# Designing a nanobody against a bacterial ArsC family regulator

The most distinctive residue at this site is a valine whose backbone lies open on a strand, ready to pair with a binder, right beside a helix. It belongs to a bacterial ArsC family transcriptional regulator, and the binder is a nanobody.

Target: MKLYHYPKCSTCKQAIKFLRERGADAQLINIVEQTPSAQELEQMLAIYNGNIKKLFNTSGIQYRELAIKDRLPALSTQQAIELLVNNGMLIKRPFLLLGGNSQVKGAVGFKPEEWSELLV

Starting nanobody: QVQLQESGGGLVQAGGSLRLSCAASGYSLGDKYAGWYRQAPGKEREFVAAIERYDRTSYADSVKGRFTISRDNAKNTVYLQMNSLKPEDTAVYYCAAPFEGLRFTLYWGQGTQVTVSS

Structure prediction before any mutation:
């Protein structure tokens, strides 16, 4: 289980506490120091039915300053993935992945009800 | 039980063509996302192509113009037409789709081997 997080993000702290209280053992990765790989982003994109905007931190400063809202419709999926790989602060966090070869589970953004279902 | 099953792999000479199929059982793919991925020996699994709602398609740069993803909802099946195959296309090809009955979950098929000889 991997959790990409930002240490100063309050929702990320809530997610870490949520996992700890349930005995879930997650590798914690600082999303600014190490972004999810292109393959991990592709898996999350598939989980969200191809909705690439779900993977973006749309309330973030970099999203606004880089004008992602206006650029995103003109980007291919691969271009959008490259942009996320190279800019960890653009990625929606916390970013959780778990599972094996036949079934992968994951979510972006912490919502206790959704994460309770995910961990079952 | 939800299951994805790939077929259509095999040995082909460079420049040749293959058509892969991914049949779903236990749920309907409908107009939802379905994707093709591949994994060569010693490498990580990589994205190849996807089809999503309203039949929007996307492709990895390495296959664009050569590969075409499509689906037949009546057969609950997604296809990958692979033309102008190259030795670097040699890999196990997997299909993947989210499962409506279990949120936040991506299912993978078992894979089908494609080998392109020079």
């Amino acid at each position: 289980m991997k959790l990409y997080h930002y240490p100063k993000c309050s929702t990320c702290k809530q997610a870490i506490k949520f996992l700890r209280e349930r005995g879930a053992d997650a590798q914690l990765i600082n999303i600014v120091e190490q972004t999810p790989s292109a393959q991990e982003l592709e898996q999350m994109l598939a989980i969200y039915n191809g909705n690439i905007k779900k993977l973006f931190n749309t309330s973030g400063i970099q999203y606004r300053e880089l004008a992602i809202k206006d650029r995103l419709p003109a980007l291919s999926t691969q271009q959008a993935i490259e942009l996320l790989v190279n800019n960890g602060m653009l990625i929606k966090r916390p970013f959780l992945l778990l599972g094996g070869n036949s079934q992968v589970k994951g979510a972006v953004g912490f919502k206790p009800e959704e994460w309770s279902e995910l961990l079952v | 039980q939800v299951q994805l099953q790939e077929s259509g792999g095999g040995l082909v000479q460079a420049g040749g063509s293959l058509r892969l199929s991914c049949a779903a059982s236990g749920y309907s793919l409908g107009d939802k996302y379905a994707g093709w991925y591949r994994q060569a020996p010693g490498k990580e699994r990589e994205f190849v192509a996807a089809i999503e709602r309203y039949d929007r398609t996307s492709y990895a740069d390495s296959v664009k113009g050569r590969f075409t993803i499509s689906r037949d909802n009546a057969k609950n099946t997604v296809y990958l037409q692979m033309n102008s195959l190259k030795p670097e296309d040699t890999a196990v090809y997997y299909c993947a789709a989210p499962f409506e009955g279990l949120r936040f979950t991506l299912y993978w098929g078992q894979g089908t081997q494609v080998t392109v000889s020079s």

Numbering runs sequentially along each chain and follows no antibody scheme. Every structure and outcome here is computed, with designs judged on their predicted interfaces and never in an assay.

At the start, the nanobody's CDR3 runs along the target's strand. Binder Phe104, Leu106 and Trp108 form backbone hydrogen bonds with target Gly106, Val104 and Ser102, respectively. Each design makes replacements in the template, meaning the best nanobody so far, and is compared with it.

## The CDR3 strand and CDR1

The first design changes threonine 105 to tyrosine and leucine 106 to asparagine, and it comes out far behind in the prediction. In the template, binder Thr105 lies against target Gln103 and Lys105, while Leu106 nestles against the target helix at Gln43, Ala46 and Ile47. The variant cannot be placed reliably, so its contacts are unknown and neither replacement can be singled out.

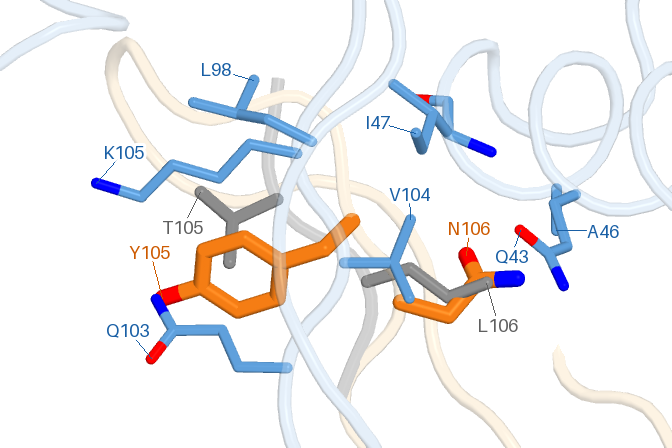
Leucine 106 to asparagine and threonine 105 to tyrosine, overlaid on the template's pose near target Ile47, Gln103 and Lys105, with old side chains gray, new ones orange and target residues blue. Only one of the repeated predictions is pictured each time, with dashes for its possible hydrogen bonds; only those that persist from model to model count as bonds in the text.

Changing only leucine 106 to aspartate also puts the design far behind, again without a trustworthy pose. The likely problem is that a carboxylate is costly to bury against target Ala46 and Ile47, which offer it no compensating charge.

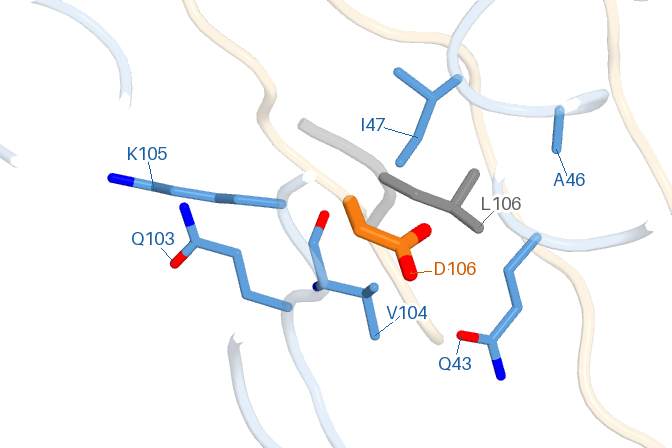
Leucine 106 to aspartate, overlaid on the template's pose beside target Gln43, Ala46, Ile47 and Val104.

With arginine 103 to proline, the design comes out behind. Binder Arg103 forms a salt bridge with target Glu117, whereas proline only grazes target Ile47. Losing the charge pair may cost something here, as may restricting the loop's backbone.

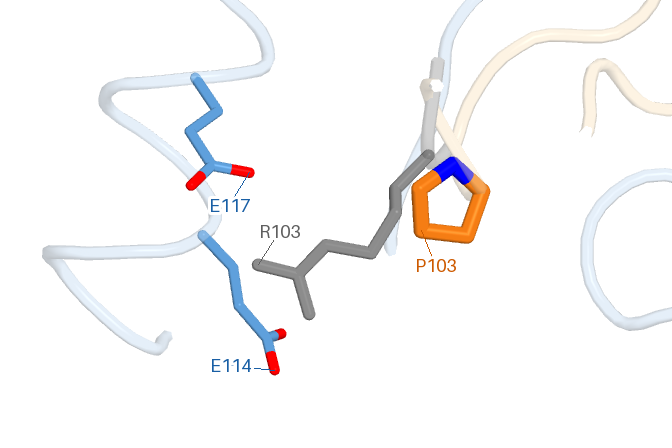
Arginine 103 to proline, with target Glu114 and Glu117.

Next come tyrosine 33 to asparagine and threonine 105 to tyrosine, which together fall far behind in the prediction. Binder Tyr33 covers target Ala46, Asn49 and Gly50 and has a backbone hydrogen bond with Asn49. The variant has no dependable pose. Asparagine would cover less surface, but tyrosine at 105 appears in the first design too and could equally be responsible.

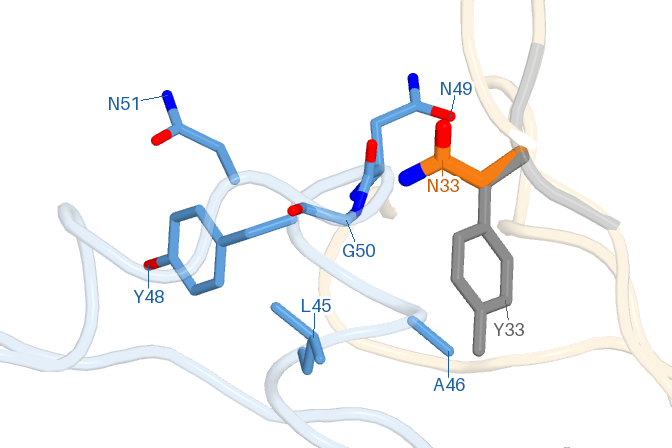
Tyrosine 33 to asparagine, overlaid on the template's pose near target Ala46, Asn49 and Gly50.

Pairing arginine 103 to threonine with threonine 105 to isoleucine leaves the design far behind. Threonine cannot reproduce the salt bridge to target Glu117, and isoleucine removes a hydroxyl beside target Gln103 and Lys105. With the docking uncertain, this design cannot separate the two effects.

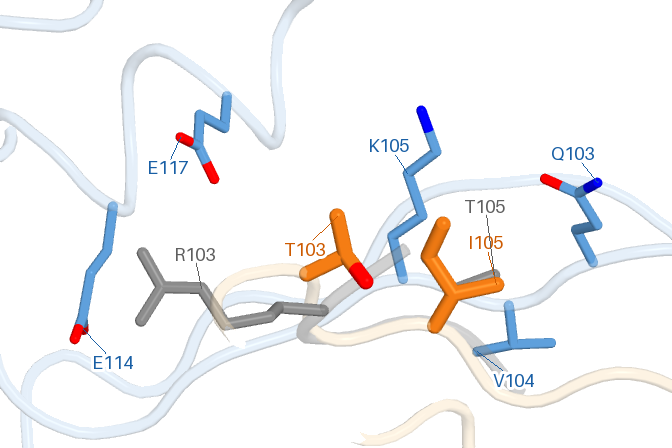
Threonine 105 to isoleucine and arginine 103 to threonine, with target Gln103, Lys105, Glu114 and Glu117.

## CDR2 and the helices

The design with tyrosine 54 to glycine and serine 58 to asparagine comes out ahead in the prediction. Binder position 54 has no consistent target contact either way. Ser58 only brushes target Thr77, but Asn58 rests against Thr77 and Gln78 and hydrogen bonds to Glu42 and Gln78. Binder Phe47 also gains a backbone hydrogen bond with target Gln39.

The longer amide plausibly reaches polar partners that serine cannot, although the glycine may contribute indirectly. Both replacements enter the template.

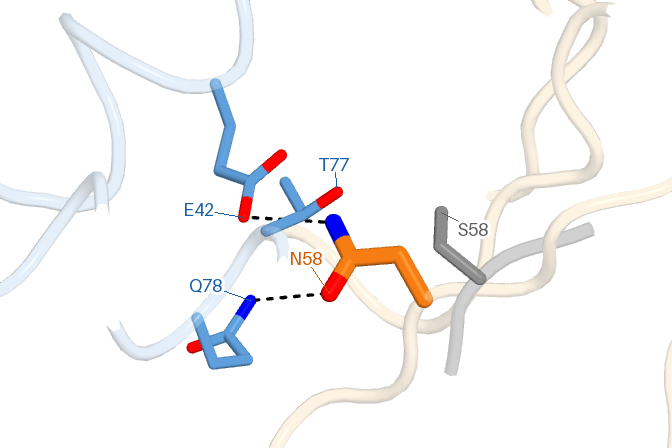
Serine 58 to asparagine, with target Glu42, Thr77 and Gln78.

## CDR3 along the target helix

Proline 98 to tyrosine, combined with leucine 106 to histidine, lands far behind the new template. Binder Pro98 sits against target Asn49 and Leu106 against Ala46. No convincing pose emerges for the variant. Either a bulky ring at 98 or a polar one at 106 could disturb the fit.

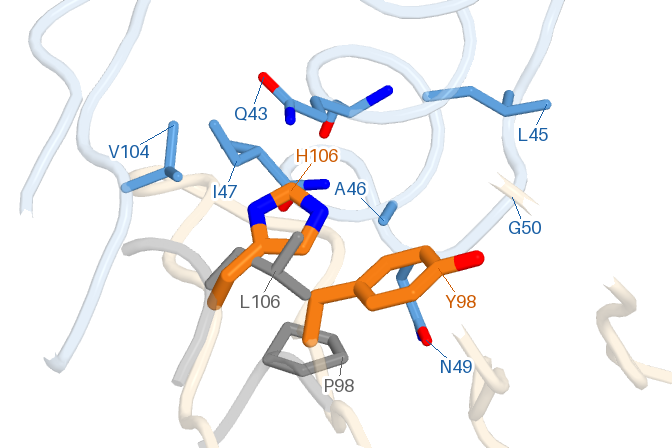
Leucine 106 to histidine and proline 98 to tyrosine, overlaid on the template's pose near target Ala46, Ile47 and Asn49.

The prediction puts leucine 106 to serine far behind as well, and cannot settle on a placement. Serine could in principle keep the backbone bond to target Val104, but it is too short to cover Ala46 as leucine does. Since serine is neutral, the aspartate result probably reflects lost nonpolar contact as well as any charge penalty.

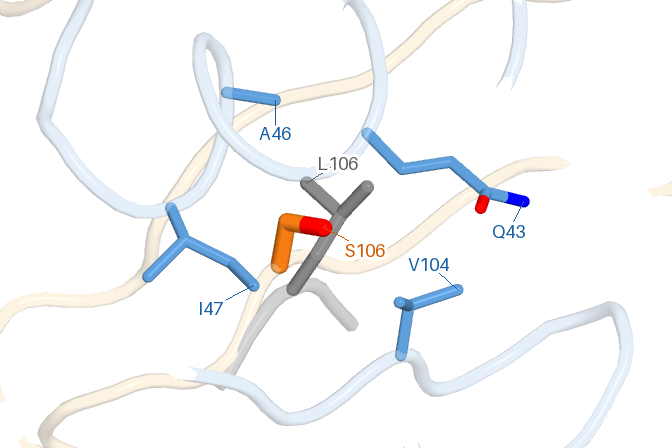
Leucine 106 to serine, with target Gln43, Ala46, Ile47 and Val104.

## The CDR3 turn, CDR1 and CDR2

Phenylalanine 99 to proline together with arginine 103 to proline comes out ahead. Binder position 99 makes no lasting target contact before or after. Arg103 has salt bridges to target Glu114 and Glu117 in the template, while Pro103 only skims Glu117. Binder Thr105 also loses its contact with target Lys105.

The contacts do not explain the gain, though the prolines may favor a suitable loop shape. Proline at 103 falls behind on its own in the starting nanobody, so its effect seems to depend on context, and the salt bridges are evidently dispensable here. Both prolines are carried forward.

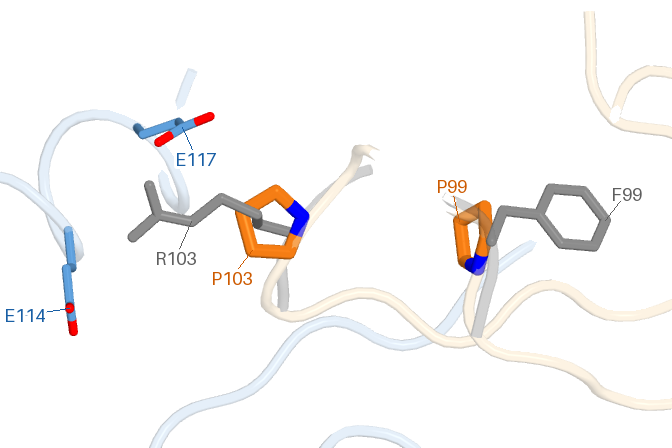
Arginine 103 to proline and phenylalanine 99 to proline, with target Glu114 and Glu117.

In CDR1, leucine 29 to isoleucine and lysine 32 to glycine move the design ahead in the prediction. Binder position 29 stays clear of the target, and 32 only grazes target Asn49 with either residue. Elsewhere, binder Pro98 gains contact with target Ala46 and Ile47, and Leu106 with Gln43. Binder Arg56 loses its hydrogen bond to the backbone of target Leu75, and Phe104 its contact with Ala107.

The benefit looks indirect, perhaps from CDR3 settling against the helix. Both replacements join the template.

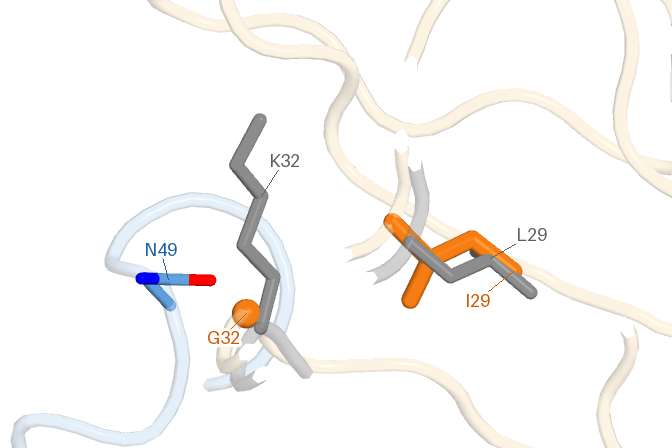
Lysine 32 to glycine and leucine 29 to isoleucine, with target Asn49.

Tyrosine 59 to lysine comes out about level, so the template stays. Either side chain makes only glancing contact with target Gln78, which probably explains why swapping a ring for a charge matters so little.

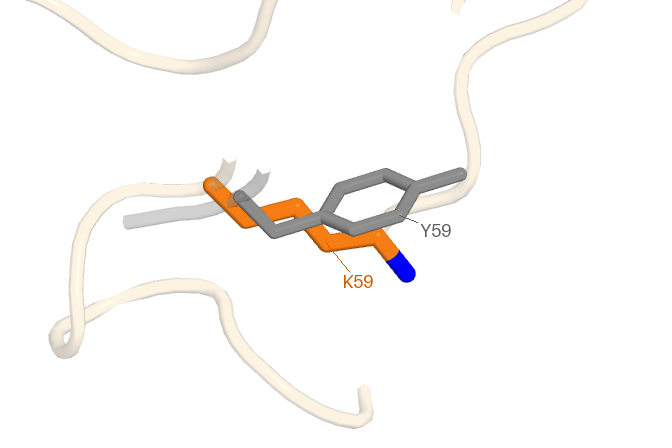
Tyrosine 59 to lysine, with no target residue close enough to draw.

## Side chains on the paired strand

Making leucine 106 to isoleucine along with tyrosine 107 to phenylalanine sets the design behind. Binder Ile106 keeps the backbone bond to target Val104 and the contacts with Gln43 and Ala46, and adds packing against Ile47 and Val104. Phe107 meets target Gln103 as tyrosine does.

Other contacts shift. The binder gains interactions through Arg45, Asp61 and Thr105, but loses hydrogen bonds from Tyr33 to target Asn49, Phe47 to Gln39 and Asn58 to Gln78. Isoleucine's branching may nudge the pose, though the missing hydroxyl at 107 could also matter.

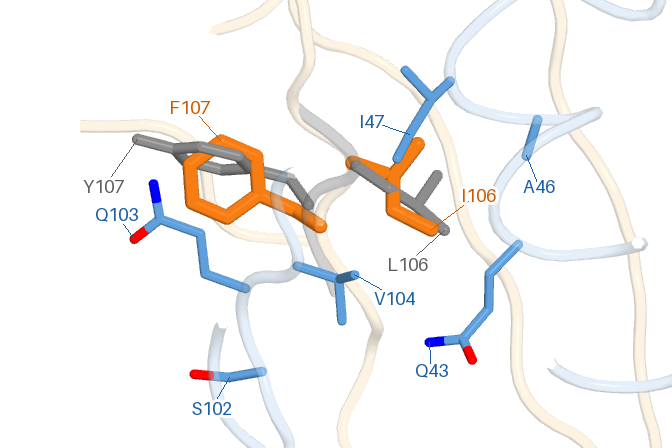
Leucine 106 to isoleucine and tyrosine 107 to phenylalanine, with target Ala46, Ile47, Gln103 and Val104.

On its own, threonine 105 to isoleucine comes out ahead in the prediction. Binder Thr105 reaches only target Gln103 in the template, whereas Ile105 lies against both Gln103 and Lys105. Binder Arg45 and Asp61 gain backbone hydrogen bonds with target Gln39 and Gln78, and Phe104 regains Ala107. Binder Phe47 loses its contacts with target Gln39 and Glu42, and Glu52 its contact with Gly50.

Isoleucine keeps threonine's strand-friendly branching and probably fits better against the carbon portions of those long target side chains. Its earlier showing may therefore reflect the accompanying threonine at 103 or the different template. Ile105 is carried forward.

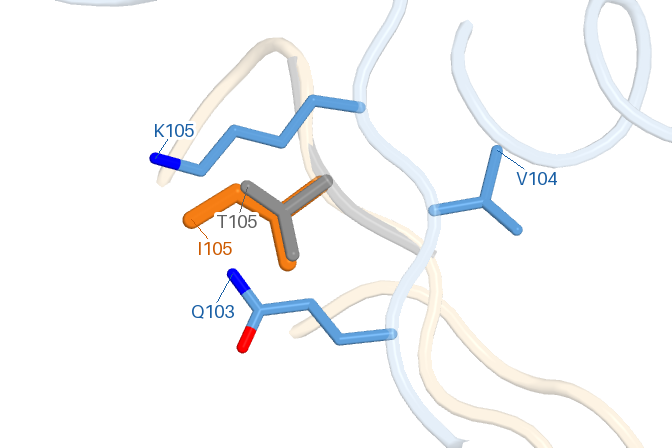
Threonine 105 to isoleucine, with target Gln103, Val104 and Lys105.

Leucine 106 to phenylalanine drops the design far behind. The ring keeps leucine's contacts with target Gln43, Ala46 and Ile47 and the backbone bond to Val104, and adds packing against Val104. Binder Phe47 and Trp108 pick up target Glu42 and Asn101, but hydrogen bonds disappear from binder Tyr33 to target Asn49, Arg45 to Gln39 and Trp108 to Gln43. The ring may be too large to fit without shifting the rest of the interface.

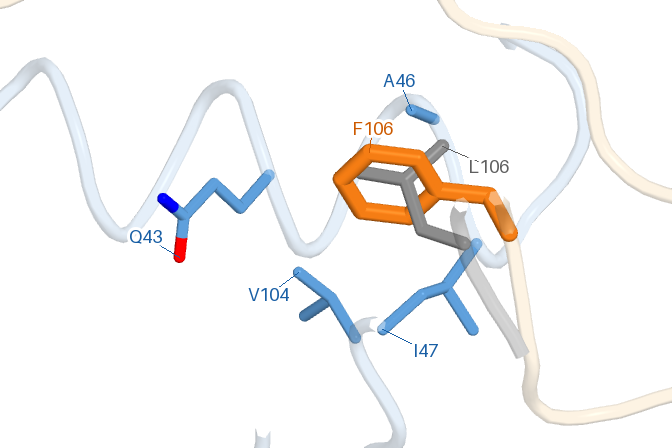
Leucine 106 to phenylalanine, with target Gln43, Ala46, Ile47 and Val104.

## The loop after the target helix

A design with glutamate 52 to glutamine and proline 98 to leucine comes out far behind. Binder Glu52 only brushes target Gly50, while Gln52 contacts Asn49 and hydrogen bonds to its backbone. Leu98 presses against target Ile47 and Asn49, where Pro98 lightly touches Ala46 and Asn49.

Binder Phe104 trades target Ala107 for Ile47 and Tyr48, Leu106 loses Gln43, and Asp61 loses its bond to Gln78. The new local contacts may come at the cost of displacing CDR3.

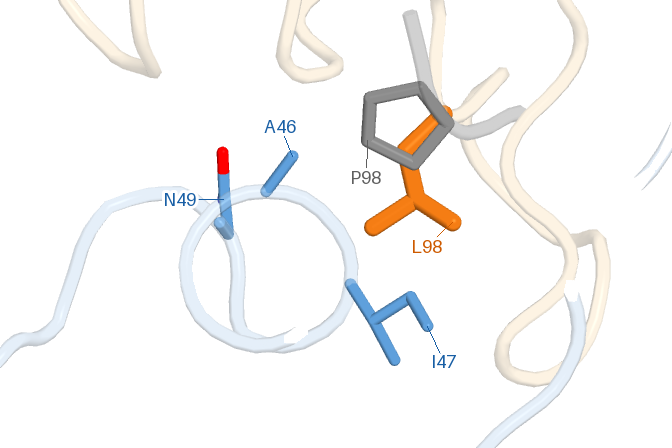
Proline 98 to leucine, with target Ala46, Ile47 and Asn49.

Glycine 32 to arginine with proline 98 to glutamine is also far behind in the prediction. Binder Arg32, like glycine, hardly reaches target Asn49. Gln98 hydrogen bonds to the backbone of target Ile47, and binder Tyr107 gains a hydrogen bond to Gln103. However, binder Phe104 loses target Ala107, Leu106 loses Ile47, and Trp108 loses its bond to Gln43. Proline 98 may help hold CDR3 in place, although it is never replaced alone.

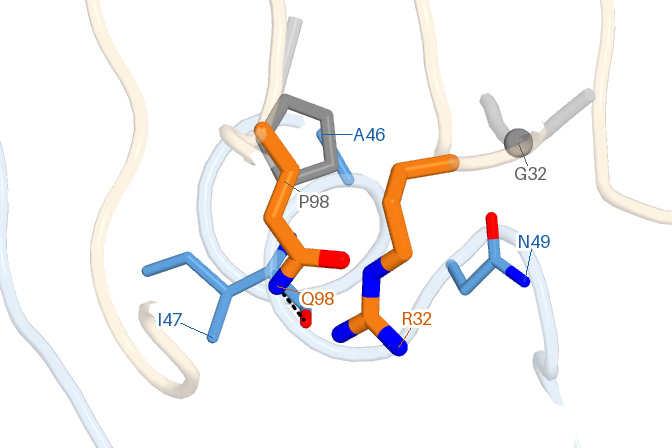
Proline 98 to glutamine and glycine 32 to arginine, with target Ala46, Ile47 and Asn49.

## The whole interface

The best design overall is the template that gains Ile105, and it also carries Ile29, Gly32, Gly54, Asn58, Pro99 and Pro103. It comes out far ahead of the starting nanobody, with a confidently predicted interface.

Final nanobody: QVQLQESGGGLVQAGGSLRLSCAASGYSIGDGYAGWYRQAPGKEREFVAAIERGDRTNYADSVKGRFTISRDNAKNTVYLQMNSLKPEDTAVYYCAAPPEGLPFILYWGQGTQVTVSS

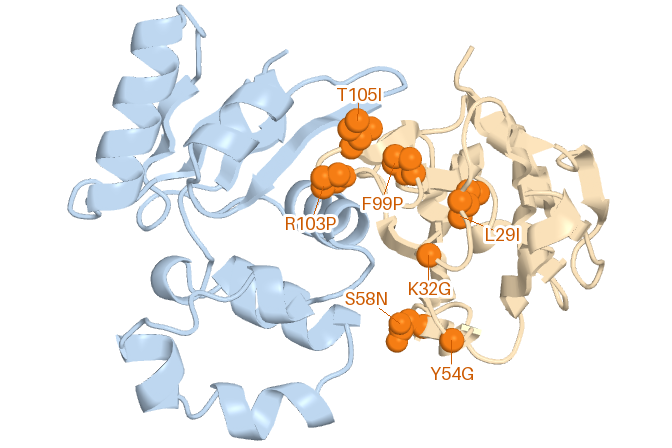
The final complex, with the target pale blue, the binder pale orange and side chains that differ from the start as orange spheres.

The predictions favor a CDR3 that pairs its backbone with target Ser102, Val104 and Gly106. Binder position 106 does best as leucine, a medium-sized nonpolar side chain against target Gln43, Ala46 and Ile47. Position 105 favors isoleucine across target Gln103 and Lys105.

Aromatic binder residues surround this core: Phe104 on target Ala107, Glu114 and Leu118, Tyr107 on Gln103, Trp108 on Gln43 and Ser102, and Tyr33 on Ala46, Asn49 and Gly50. None is varied alone, so the case for them rests mainly on their modelled contacts. Binder Arg45 and Asp61 add backbone hydrogen bonds with target Gln39 and Gln78. Asparagine at binder 58 and prolines at 99 and 103 are favored only as parts of paired replacements.

The predictions argue against small polar, acidic or bulky aromatic residues at binder 106. Less directly, they discourage tyrosine at 105 and replacing Pro98. Above all, they favor preserving the fit of CDR3 between the target's helix and strand over adding local contacts that disturb it.